# A nanobody against a Flavihumibacter beta-barrel protein

Our target is an outer membrane beta-barrel domain-containing protein from Flavihumibacter, possibly just one domain of it. The site runs across several strands and their adjoining loops, where polar side chains mix with glycines and hydrophobic residues.

Here is the target: MKQIITCLGFFAIVSVANAQVPKGSLLVGGTMGMNSNNVSSGSGSGNTSSNFSIAPRISYAVANNLLLSGKAGFDFNQTKYENGQNLKNNGVNLGLFAKKLIPIKGAFGWYPELGVSVFTGKQQYLNVVGQRVEMHNKGFSTGITPGLYYQAGSRFLVNVEFGGLQFSSSRSENESNDLINKTRGIGFSLFQTFQLGFDFIIK

And here is our starting nanobody: QVQLVESGGGLVQSGDSLRLSCTASGRISNYLAMGWYRQAPGKRRELVADINSDGSTNYADSVKGRFTISRDNTKDTVYLQMNSLKPEDTAVYYCNALGFSNYLNYWGKGTQVTVSS

Backbone model:
């Protein structure tokens, strides 16, 4: 009896260590980050840039370890110059994503994430006389992003995403809605951008 | 998280050439596009040229054939080679980057280019 219970306990531990999100699970989570830099030009002038981002998400497991997610992202950037001017650069994105969790060892694994999103943003810049002026952009993107995850207990996951392959199309307009630029392109990076996130299984 | 620093502006005569540089605080491979805009006094800011992550380029009609945009990923720098400059090219030139993940535009503080006749 005790020997069987010990074996079942070990087998249960191994099962939990093989990171699983069962079909039908509902998860809430998100990512966040912040950063601050100082930059000086060769002429001795400088600025300080601060960034804050938060991206809540809701996910549903349509099959074991196969998650569909809705995400909303909010980005806030501010650059402060030595002359007291500050410029704000803010954005919102909404997206739908699918990811497949692939265990590697224990509670640790990786995943590809495929997604589509739409975005809009407002950016401030200085005109030639030093006045603050706005432009805004909008567009869409699609891509695939690799990530690593760790299941810390049965209900909690942490993850990091790095790089990816992205295609996007964007248009930028001035305050009068005159088109300034259209930009489209494909970008690839790996290990050069990082996002840290978490999920909690509520069902 | 992105800082852009322009250099290479100055006073030149009509017909001269200038090369502008824009150095990013991060790797330029992290941006979907980088480019140059300009603004003359009393005018709105306009696109001059951009270069996408795949290497494709766009130019304003007014500079096509005279200006060339390029990038050097090892120096995290985007260049604007400006040939056959005209007085109408006089403006503050701004570097711009479009973020890979957040799709926000980031601006430099600009460098003055003045073309005298």
């Amino acid at each position: 009896m005790k020997q069987i219970i010990t074996c079942l306990g070990f087998f249960a531990i191994v099962s939990v260590a093989n990171a699983q999100v069962p079909k039908g699970s509902l998860l809430v989570g998100g990512t966040m980050g912040m950063n601050s830099n100082n930059v000086s030009s060769g002429s001795g002038s400088g600025n300080t840039s601060s960034n804050f981002s938060i991206a809540p998400r809701i996910s549903y497991a349509v099959a074991n370890n196969l998650l569909l997610s809705g995400k909303a992202g909010f980005d806030f950037n501010q650059t402060k110059y030595e002359n007291g001017q500050n410029l704000k650069n803010n954005g919102v994105n909404l997206g739908l994503f699918a990811k497949k969790l692939i265990p590697i060892k224990g509670a640790f694994g990786w995943y590809p994430e495929l997604g589509v999103s739409v975005f809009t943003g407002k950016q401030q810049y200085l005109n030639v006389v030093g006045q603050r002026v706005e432009m805004h952009n909008k567009g869409f993107s699609t891509g695939i992003t690799p990530g690593l995850y760790y299941q810390a207990g049965s209900r909690f996951l942490v993850n990091v995403e790095f790089g990816g392959l992205q295609f996007s199309s964007s248009r930028s307009e001035n305050e009068s809605n005159d088109l300034i630029n259209k930009t489209r392109g494909i970008g690839f990076s790996l290990f050069q951008t990082f996002q840290l996130g978490f999920d909690f299984i509520i069902k | 998280q992105v800082q852009l620093v322009e250099s290479g502006g100055g006073l030149v005569q009509s017909g001269d050439s200038l090369r502008l540089s824009c150095t990013a605080s991060g790797r330029i491979s992290n941006y979907l596009a980088m480019g140059w805009y300009r603004q003359a006094p009393g005018k709105r800011r306009e696109l001059v040229a951009d270069i996408n992550s795949d290497g494709s380029t766009n130019y304003a009609d007014s500079v096509k054939g005279r200006f060339t945009i390029s990038r050097d990923n090892t120096k995290d720098t985007v260049y604007l080679q400006m040939n056959s400059l005209k007085p109408e090219d006089t403006a503050v030139y701004y570097c711009n980057a479009l973020g890979f993940s957040n799709y926000l535009n980031y601006w430099g503080k600009g460098t003055q280019v003045t073309v005298s006749s």

Every structure and every shift in binding we discuss comes from computation, not experiment. Numbering is sequential along each chain, without an antibody scheme. All changes are in the binder, and we compare each variant with the baseline, the best design so far.

## 1. Leu32→Ile, Tyr103→Gly, Tyr106→Phe

Our predicted binding verdict for these three changes: steady. In CDR1, Ile32 shifts from the target's Ile186 and Gly187 to Gly185 and Ile186. In CDR3, Gly103 gives up tyrosine's packing and hydrogen bonds, while Phe106 moves from target Asn77 to Asn89. The starting design remains our baseline.

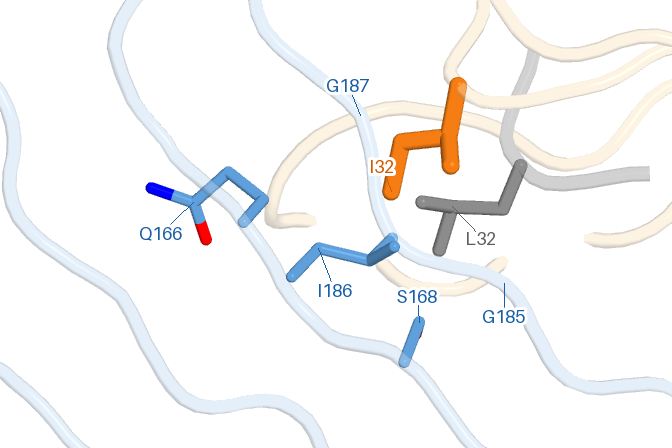
Leu32→Ile, with the old side chain gray, the new one orange, and target residues including Gly185, Ile186 and Gly187 blue. Only one of the repeated predictions is pictured each time, with dashes for its possible hydrogen bonds; the discussion ignores those that don't recur across predictions.

## 2. Leu104→Phe

The Leu104→Phe variant is about level with the baseline in predicted binding. The larger ring keeps the target's Asn89 and Asn90 and also reaches Asp75 and Asn77. Meanwhile, binder Tyr103 loses its hydrogen bond to target Gln166, perhaps offsetting the gain. We keep leucine.

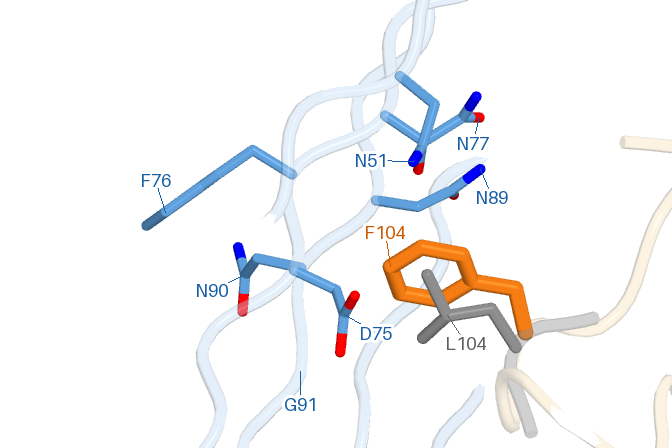
Leu104→Phe beside target Asp75, Asn77, Asn89 and Asn90.

## 3. Tyr103→Ile

Introducing Tyr103→Ile is expected to leave binding intact. Isoleucine preserves the packing against target Phe119, Ser141 and Ser168 and the backbone hydrogen bond to Asn137. Only the bond to Gln166 goes, so tyrosine's hydroxyl seems dispensable. The baseline stands.

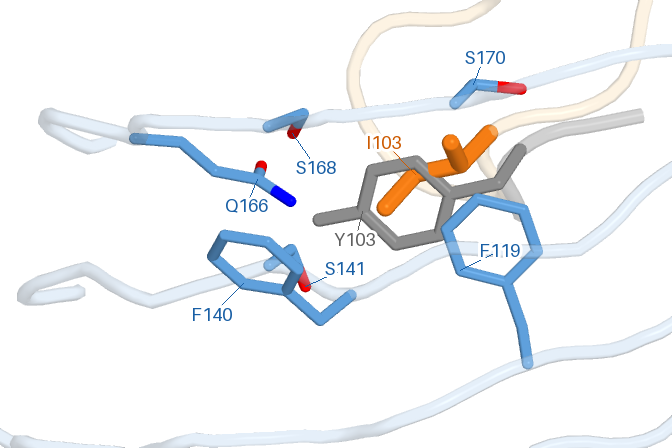
Tyr103→Ile near target Phe119, Ser141, Gln166 and Ser168.

## 4. Ser53→Gln, Tyr103→Gly, Leu104→Ala

This variant is predicted to show stronger binding than the baseline. In CDR2, Ser53 hydrogen-bonds to the target's Ile186 backbone; the longer glutamine lies against Gly187 and bonds to the Phe188 backbone instead. Gly103 and Ala104 only graze the target.

The nanobody repositions, gaining hydrogen bonds from its Asn30 to target Ser189 and its Asn96 to target Asn181. Trimming CDR3 may allow this fit, but we cannot separate the three changes. All carry forward.

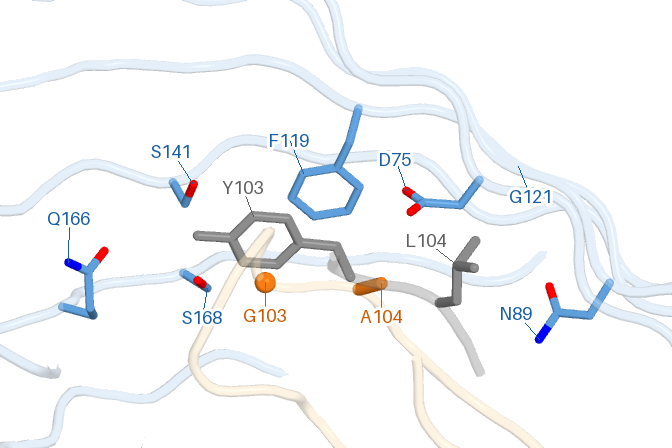
Tyr103→Gly and Leu104→Ala near target Asn89, Phe119, Ser141 and Gln166.

## 5. Asn96→Gln

For the binder carrying Asn96→Gln, the modelled association is favored over the baseline. This CDR3 residue trades a hydrogen bond to target Asn181 for faint contact with Asn181 and Thr183, and binder Gln1 and Asn105 lose contacts too. The contacts don't explain this gain. Gln96 joins the baseline.

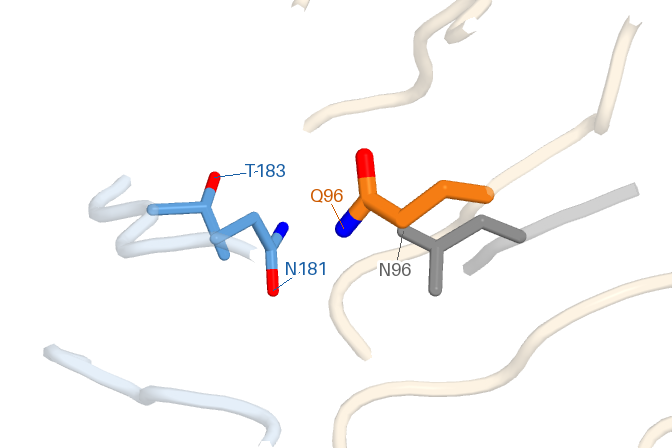
Asn96→Gln beside target Asn181 and Thr183.

## 6. Asn30→Thr, Leu32→Gly, Leu98→Tyr

The computed binding verdict here: much worsened, with no reliable placement on the target. In the baseline, Asn30 hydrogen-bonds to target Ser189 and Gln192. Leu32 covers target Ser168 and Gly185 through Gly187, while CDR3's Leu98 covers Ser168, Thr183 and Arg184. Removing one leucine side chain and enlarging the other may spoil that shared patch. We keep none of these changes.

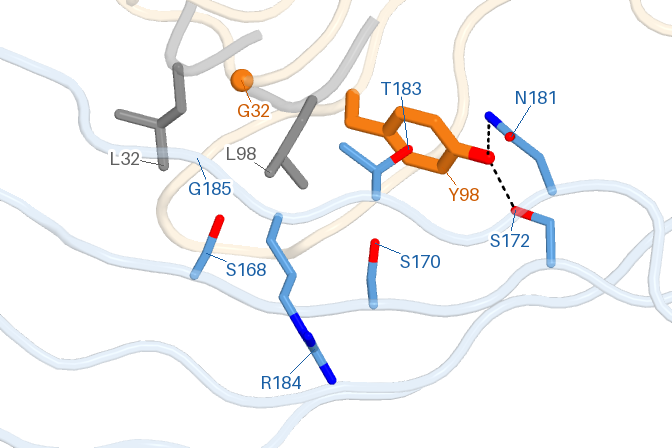
Leu98→Tyr and Leu32→Gly near target Ser168, Thr183, Arg184 and Gly185.

## 7. Gln53→Ser, Ala104→Phe, Asn105→His

This variant is a far weaker predicted binder than the baseline. Ser53 returns to the target's Ile186 backbone, abandoning Gly187 and Phe188. Phe104 gains packing on target Asp75 and Asn89 through Gly91. His105 exchanges hydrogen bonds to target Ser172 and Asn181 for bonds to Gln123 and Ser170. Losing glutamine's reach may outweigh these CDR3 contacts, though nothing isolates it. The baseline holds.

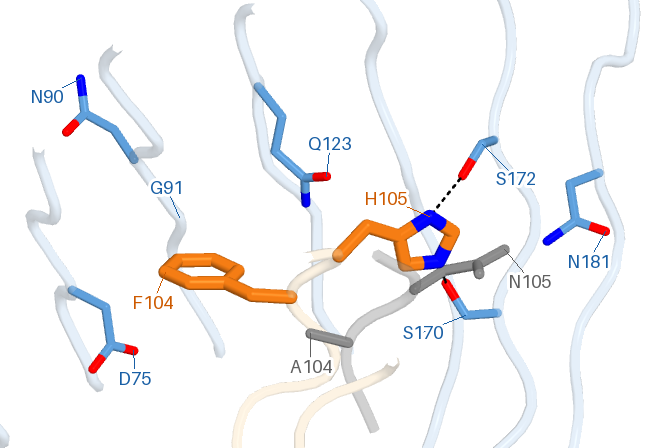
Asn105→His and Ala104→Phe near target Asn90, Gly91, Gln123 and Ser170.

## 8. Leu32→Ile, Leu98→Gln, Tyr106→Ser

Introducing these changes is predicted to lower binding sharply. Ile32 slides off target Ile186 and Gly187 toward Thr183 and Arg184. Gln98 hydrogen-bonds to target Thr183 but leaves Ser168 and Arg184, and Ser106 loses tyrosine's faint touch on Gln123. The binder shifts, suggesting that a new polar bond cannot replace the leucines' fit. We set this variant aside.

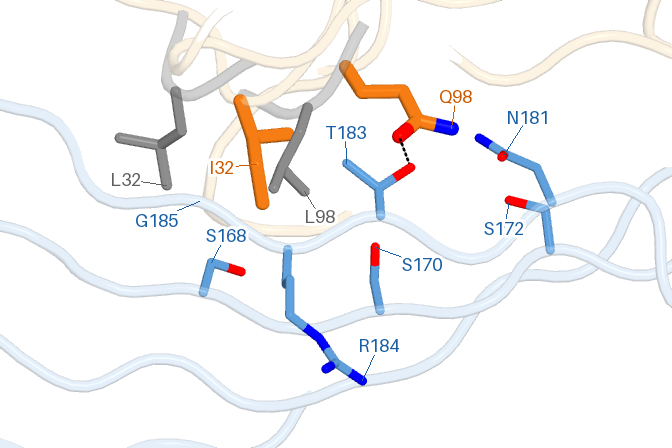
Leu32→Ile and Leu98→Gln near target Ser168, Thr183, Arg184 and Gly185.

## 9. Asn30→Gln, Gln53→Ser, Asn105→His

We expect this variant to show far weaker binding than the baseline. No dependable complex emerges, so we can only consider what is at stake: hydrogen bonds from Asn30 to target Ser189 and Gln192, from Gln53 to target Phe188, and from Asn105 to target Ser172 and Asn181. Altering all three geometries may be too disruptive. Nothing carries forward.

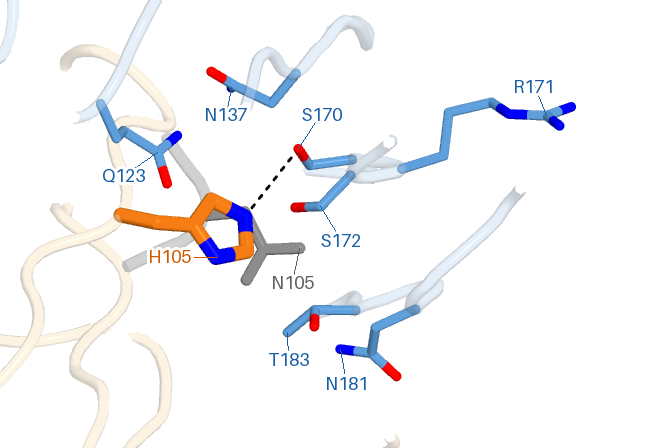
Asn105→His near target Ser170, Ser172 and Asn181.

## 10. Asn52→Asp, Leu98→Asn, Tyr106→Phe

For this binder, the computed association is strongly disfavored relative to the baseline. In CDR2, Asp52 loses asparagine's slight contact with target Arg184, forming no salt bridge. Phe106 reaches target Asn89. Asn98 hydrogen-bonds to target Ser168 and Ser170 and keeps Thr183, but leaves Arg184. Again, polar bonds may be poor compensation for leucine's packing. Our baseline is unchanged.

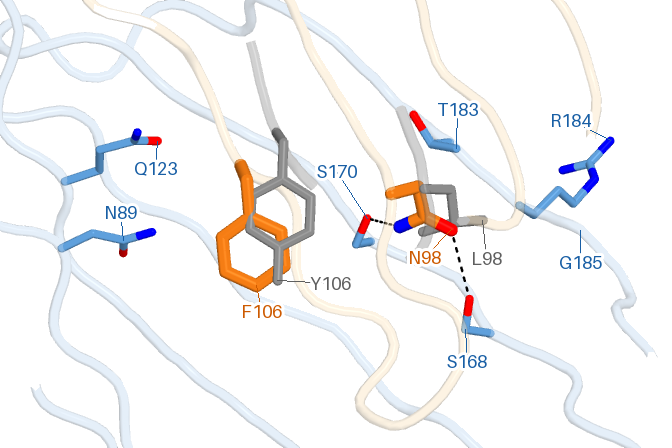
Leu98→Asn and Tyr106→Phe near target Asn89, Ser168, Ser170 and Thr183.

## 11. Leu98→His, Phe100→Ala, Tyr106→Gln

The predicted binding verdict for this trio: greatly worsened. The model cannot place the binder with confidence. In the baseline's CDR3, Phe100 spreads over target Gly163, Gly164, Gln166, Phe188 and Ser189, a surface alanine is too small to cover. Leu98's packing is also at risk, whereas Tyr106 has little contact to lose. We discard all three changes.

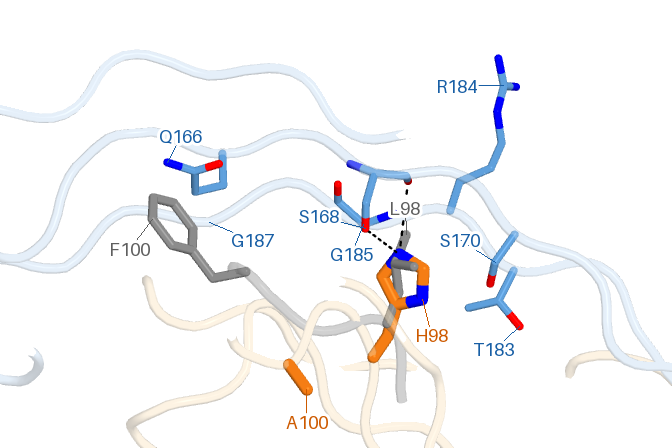
Leu98→His and Phe100→Ala near target Gln166, Ser168, Thr183 and Gly187.

## 12. Arg27→Lys, Leu98→Ile, Ala104→Gly

This variant is a much weaker binder than the baseline by prediction, and its position is unresolved. Beforehand, CDR1's Arg27 only brushes target Gln192, and Ala104 only brushes target Asn137. That puts suspicion on isoleucine's different branching at 98, although glycine could also loosen CDR3. We stay with the baseline.

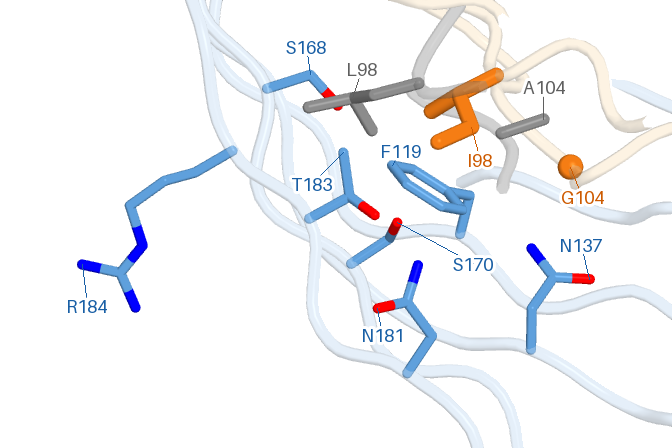
Leu98→Ile and Ala104→Gly near target Asn137, Ser168, Thr183 and Arg184.

## 13. Asp54→Leu, Ala104→Phe, Asn105→His

Introducing these changes is predicted to raise binding greatly. In CDR2, Asp54 has no lasting contact, but leucine meets the target's hydrophobic Ile186. Phe104 lies across target Asn89 through Gly91, Gln123 and Asn137. His105 hydrogen-bonds to target Ser170 and Asn181 and, through its backbone, to Gln123 and Tyr125. Binder Leu32 also gains a backbone-to-backbone bond with target Ile186.

Variant 7 has the same CDR3 pair with the opposite outcome. Here Gln53 stays and Leu54 arrives, so the pair's value seems to depend on CDR2. This becomes our baseline.

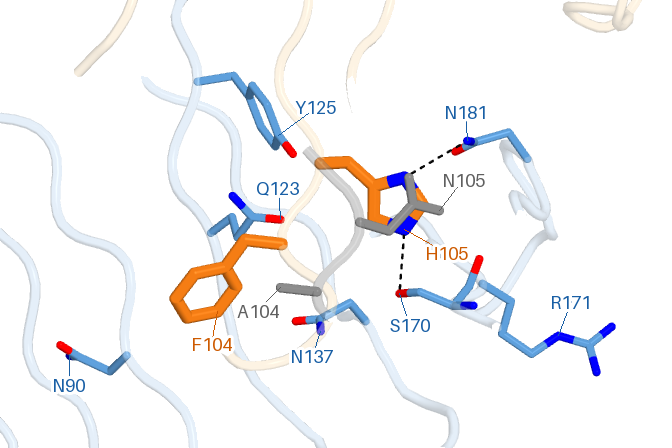
Asn105→His and Ala104→Phe near target Asn90, Gln123, Tyr125, Ser170 and Asn181.

## 14. Leu32→Pro, Phe100→Leu, His105→Leu

In the model, this variant shows far weaker binding than the baseline. Pro32, which has no backbone NH to donate, loses the bond to target Ile186 and the packing on Gln166 and Ser168. Leu100 loses target Phe188 and the backbone bond to Gln166. Leu105 still lies against target Ser170 but cannot reproduce histidine's polar network. The binder shifts, and any of these losses could contribute. We keep the baseline.

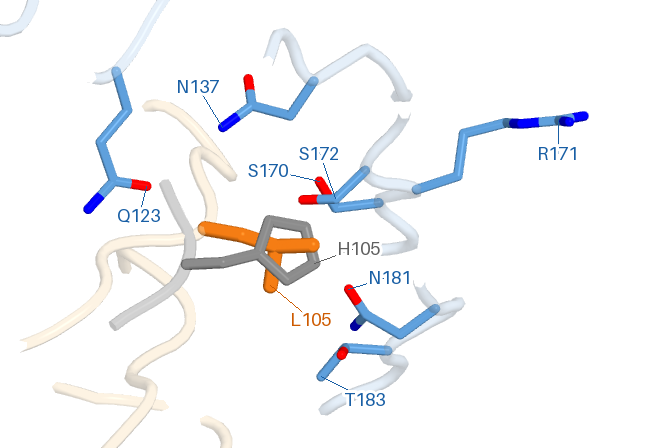
His105→Leu near target Gln123, Ser170, Ser172 and Asn181.

## 15. Asn102→Tyr

For the binder carrying Asn102→Tyr, the predicted association is on par with the baseline. This CDR3 residue keeps its backbone bond to target Asn137 and trades a hydrogen bond to Asn93 for wider packing on Gly73, Asp75 and Gly91 through Asn93. Binder Phe100 and His105 each lose a backbone bond, perhaps cancelling the benefit. Asparagine stays.

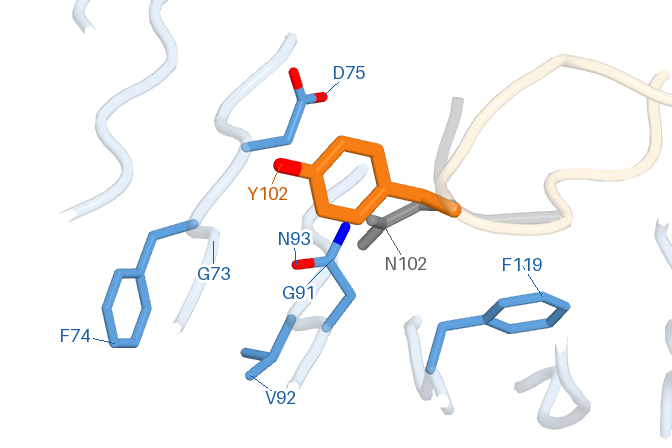
Asn102→Tyr near target Gly73, Asp75, Gly91 and Asn93.

## What this target wants from a binder

Our best design is variant 13, with a confidently modelled interface and far stronger predicted binding than the start. It carries Ser53→Gln, Asp54→Leu, Asn96→Gln, Tyr103→Gly, Leu104→Phe and Asn105→His.

Its sequence is: QVQLVESGGGLVQSGDSLRLSCTASGRISNYLAMGWYRQAPGKRRELVADINQLGSTNYADSVKGRFTISRDNTKDTVYLQMNSLKPEDTAVYYCQALGFSNGFHYWGKGTQVTVSS

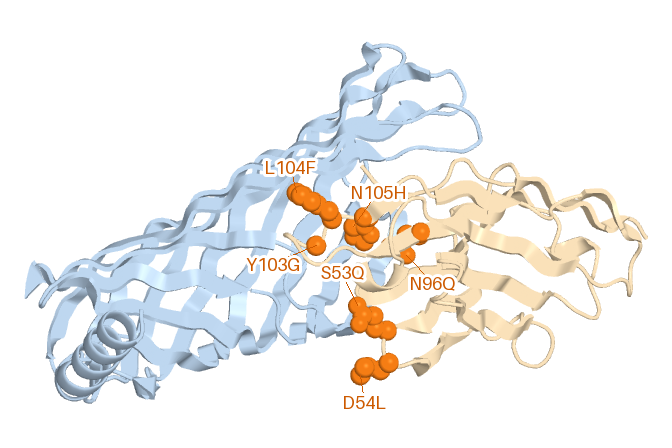
The final complex, with the target pale blue, the binder pale orange, and side chains that differ from the start as orange spheres.

The predictions favor hydrophobic cover along the target's Thr183 to Ser189 strand, supplied by binder Leu32, Leu54, Leu98 and the aromatic Phe100. They also favor hydrogen bonds to that strand's backbone, from the Leu32 backbone and a long, polar Gln53.

Elsewhere in CDR3, they favor glutamine at 96, which finally bonds to target Thr183, and a small Gly103 beside an aromatic Phe104 over target Asn89 through Gly91. At 105, they favor histidine's polar ring near target Ser170 and Asn181, when Gln53 and Leu54 accompany it. Position 102 accepts asparagine or tyrosine.

They argue against replacing Leu98, shrinking Phe100, putting glycine or proline at 32, altering Asn30 or returning 53 to serine, though each of these warnings comes from combined changes. Extra contacts alone do not ensure better predicted binding, so judge each side chain by how the whole interface fits.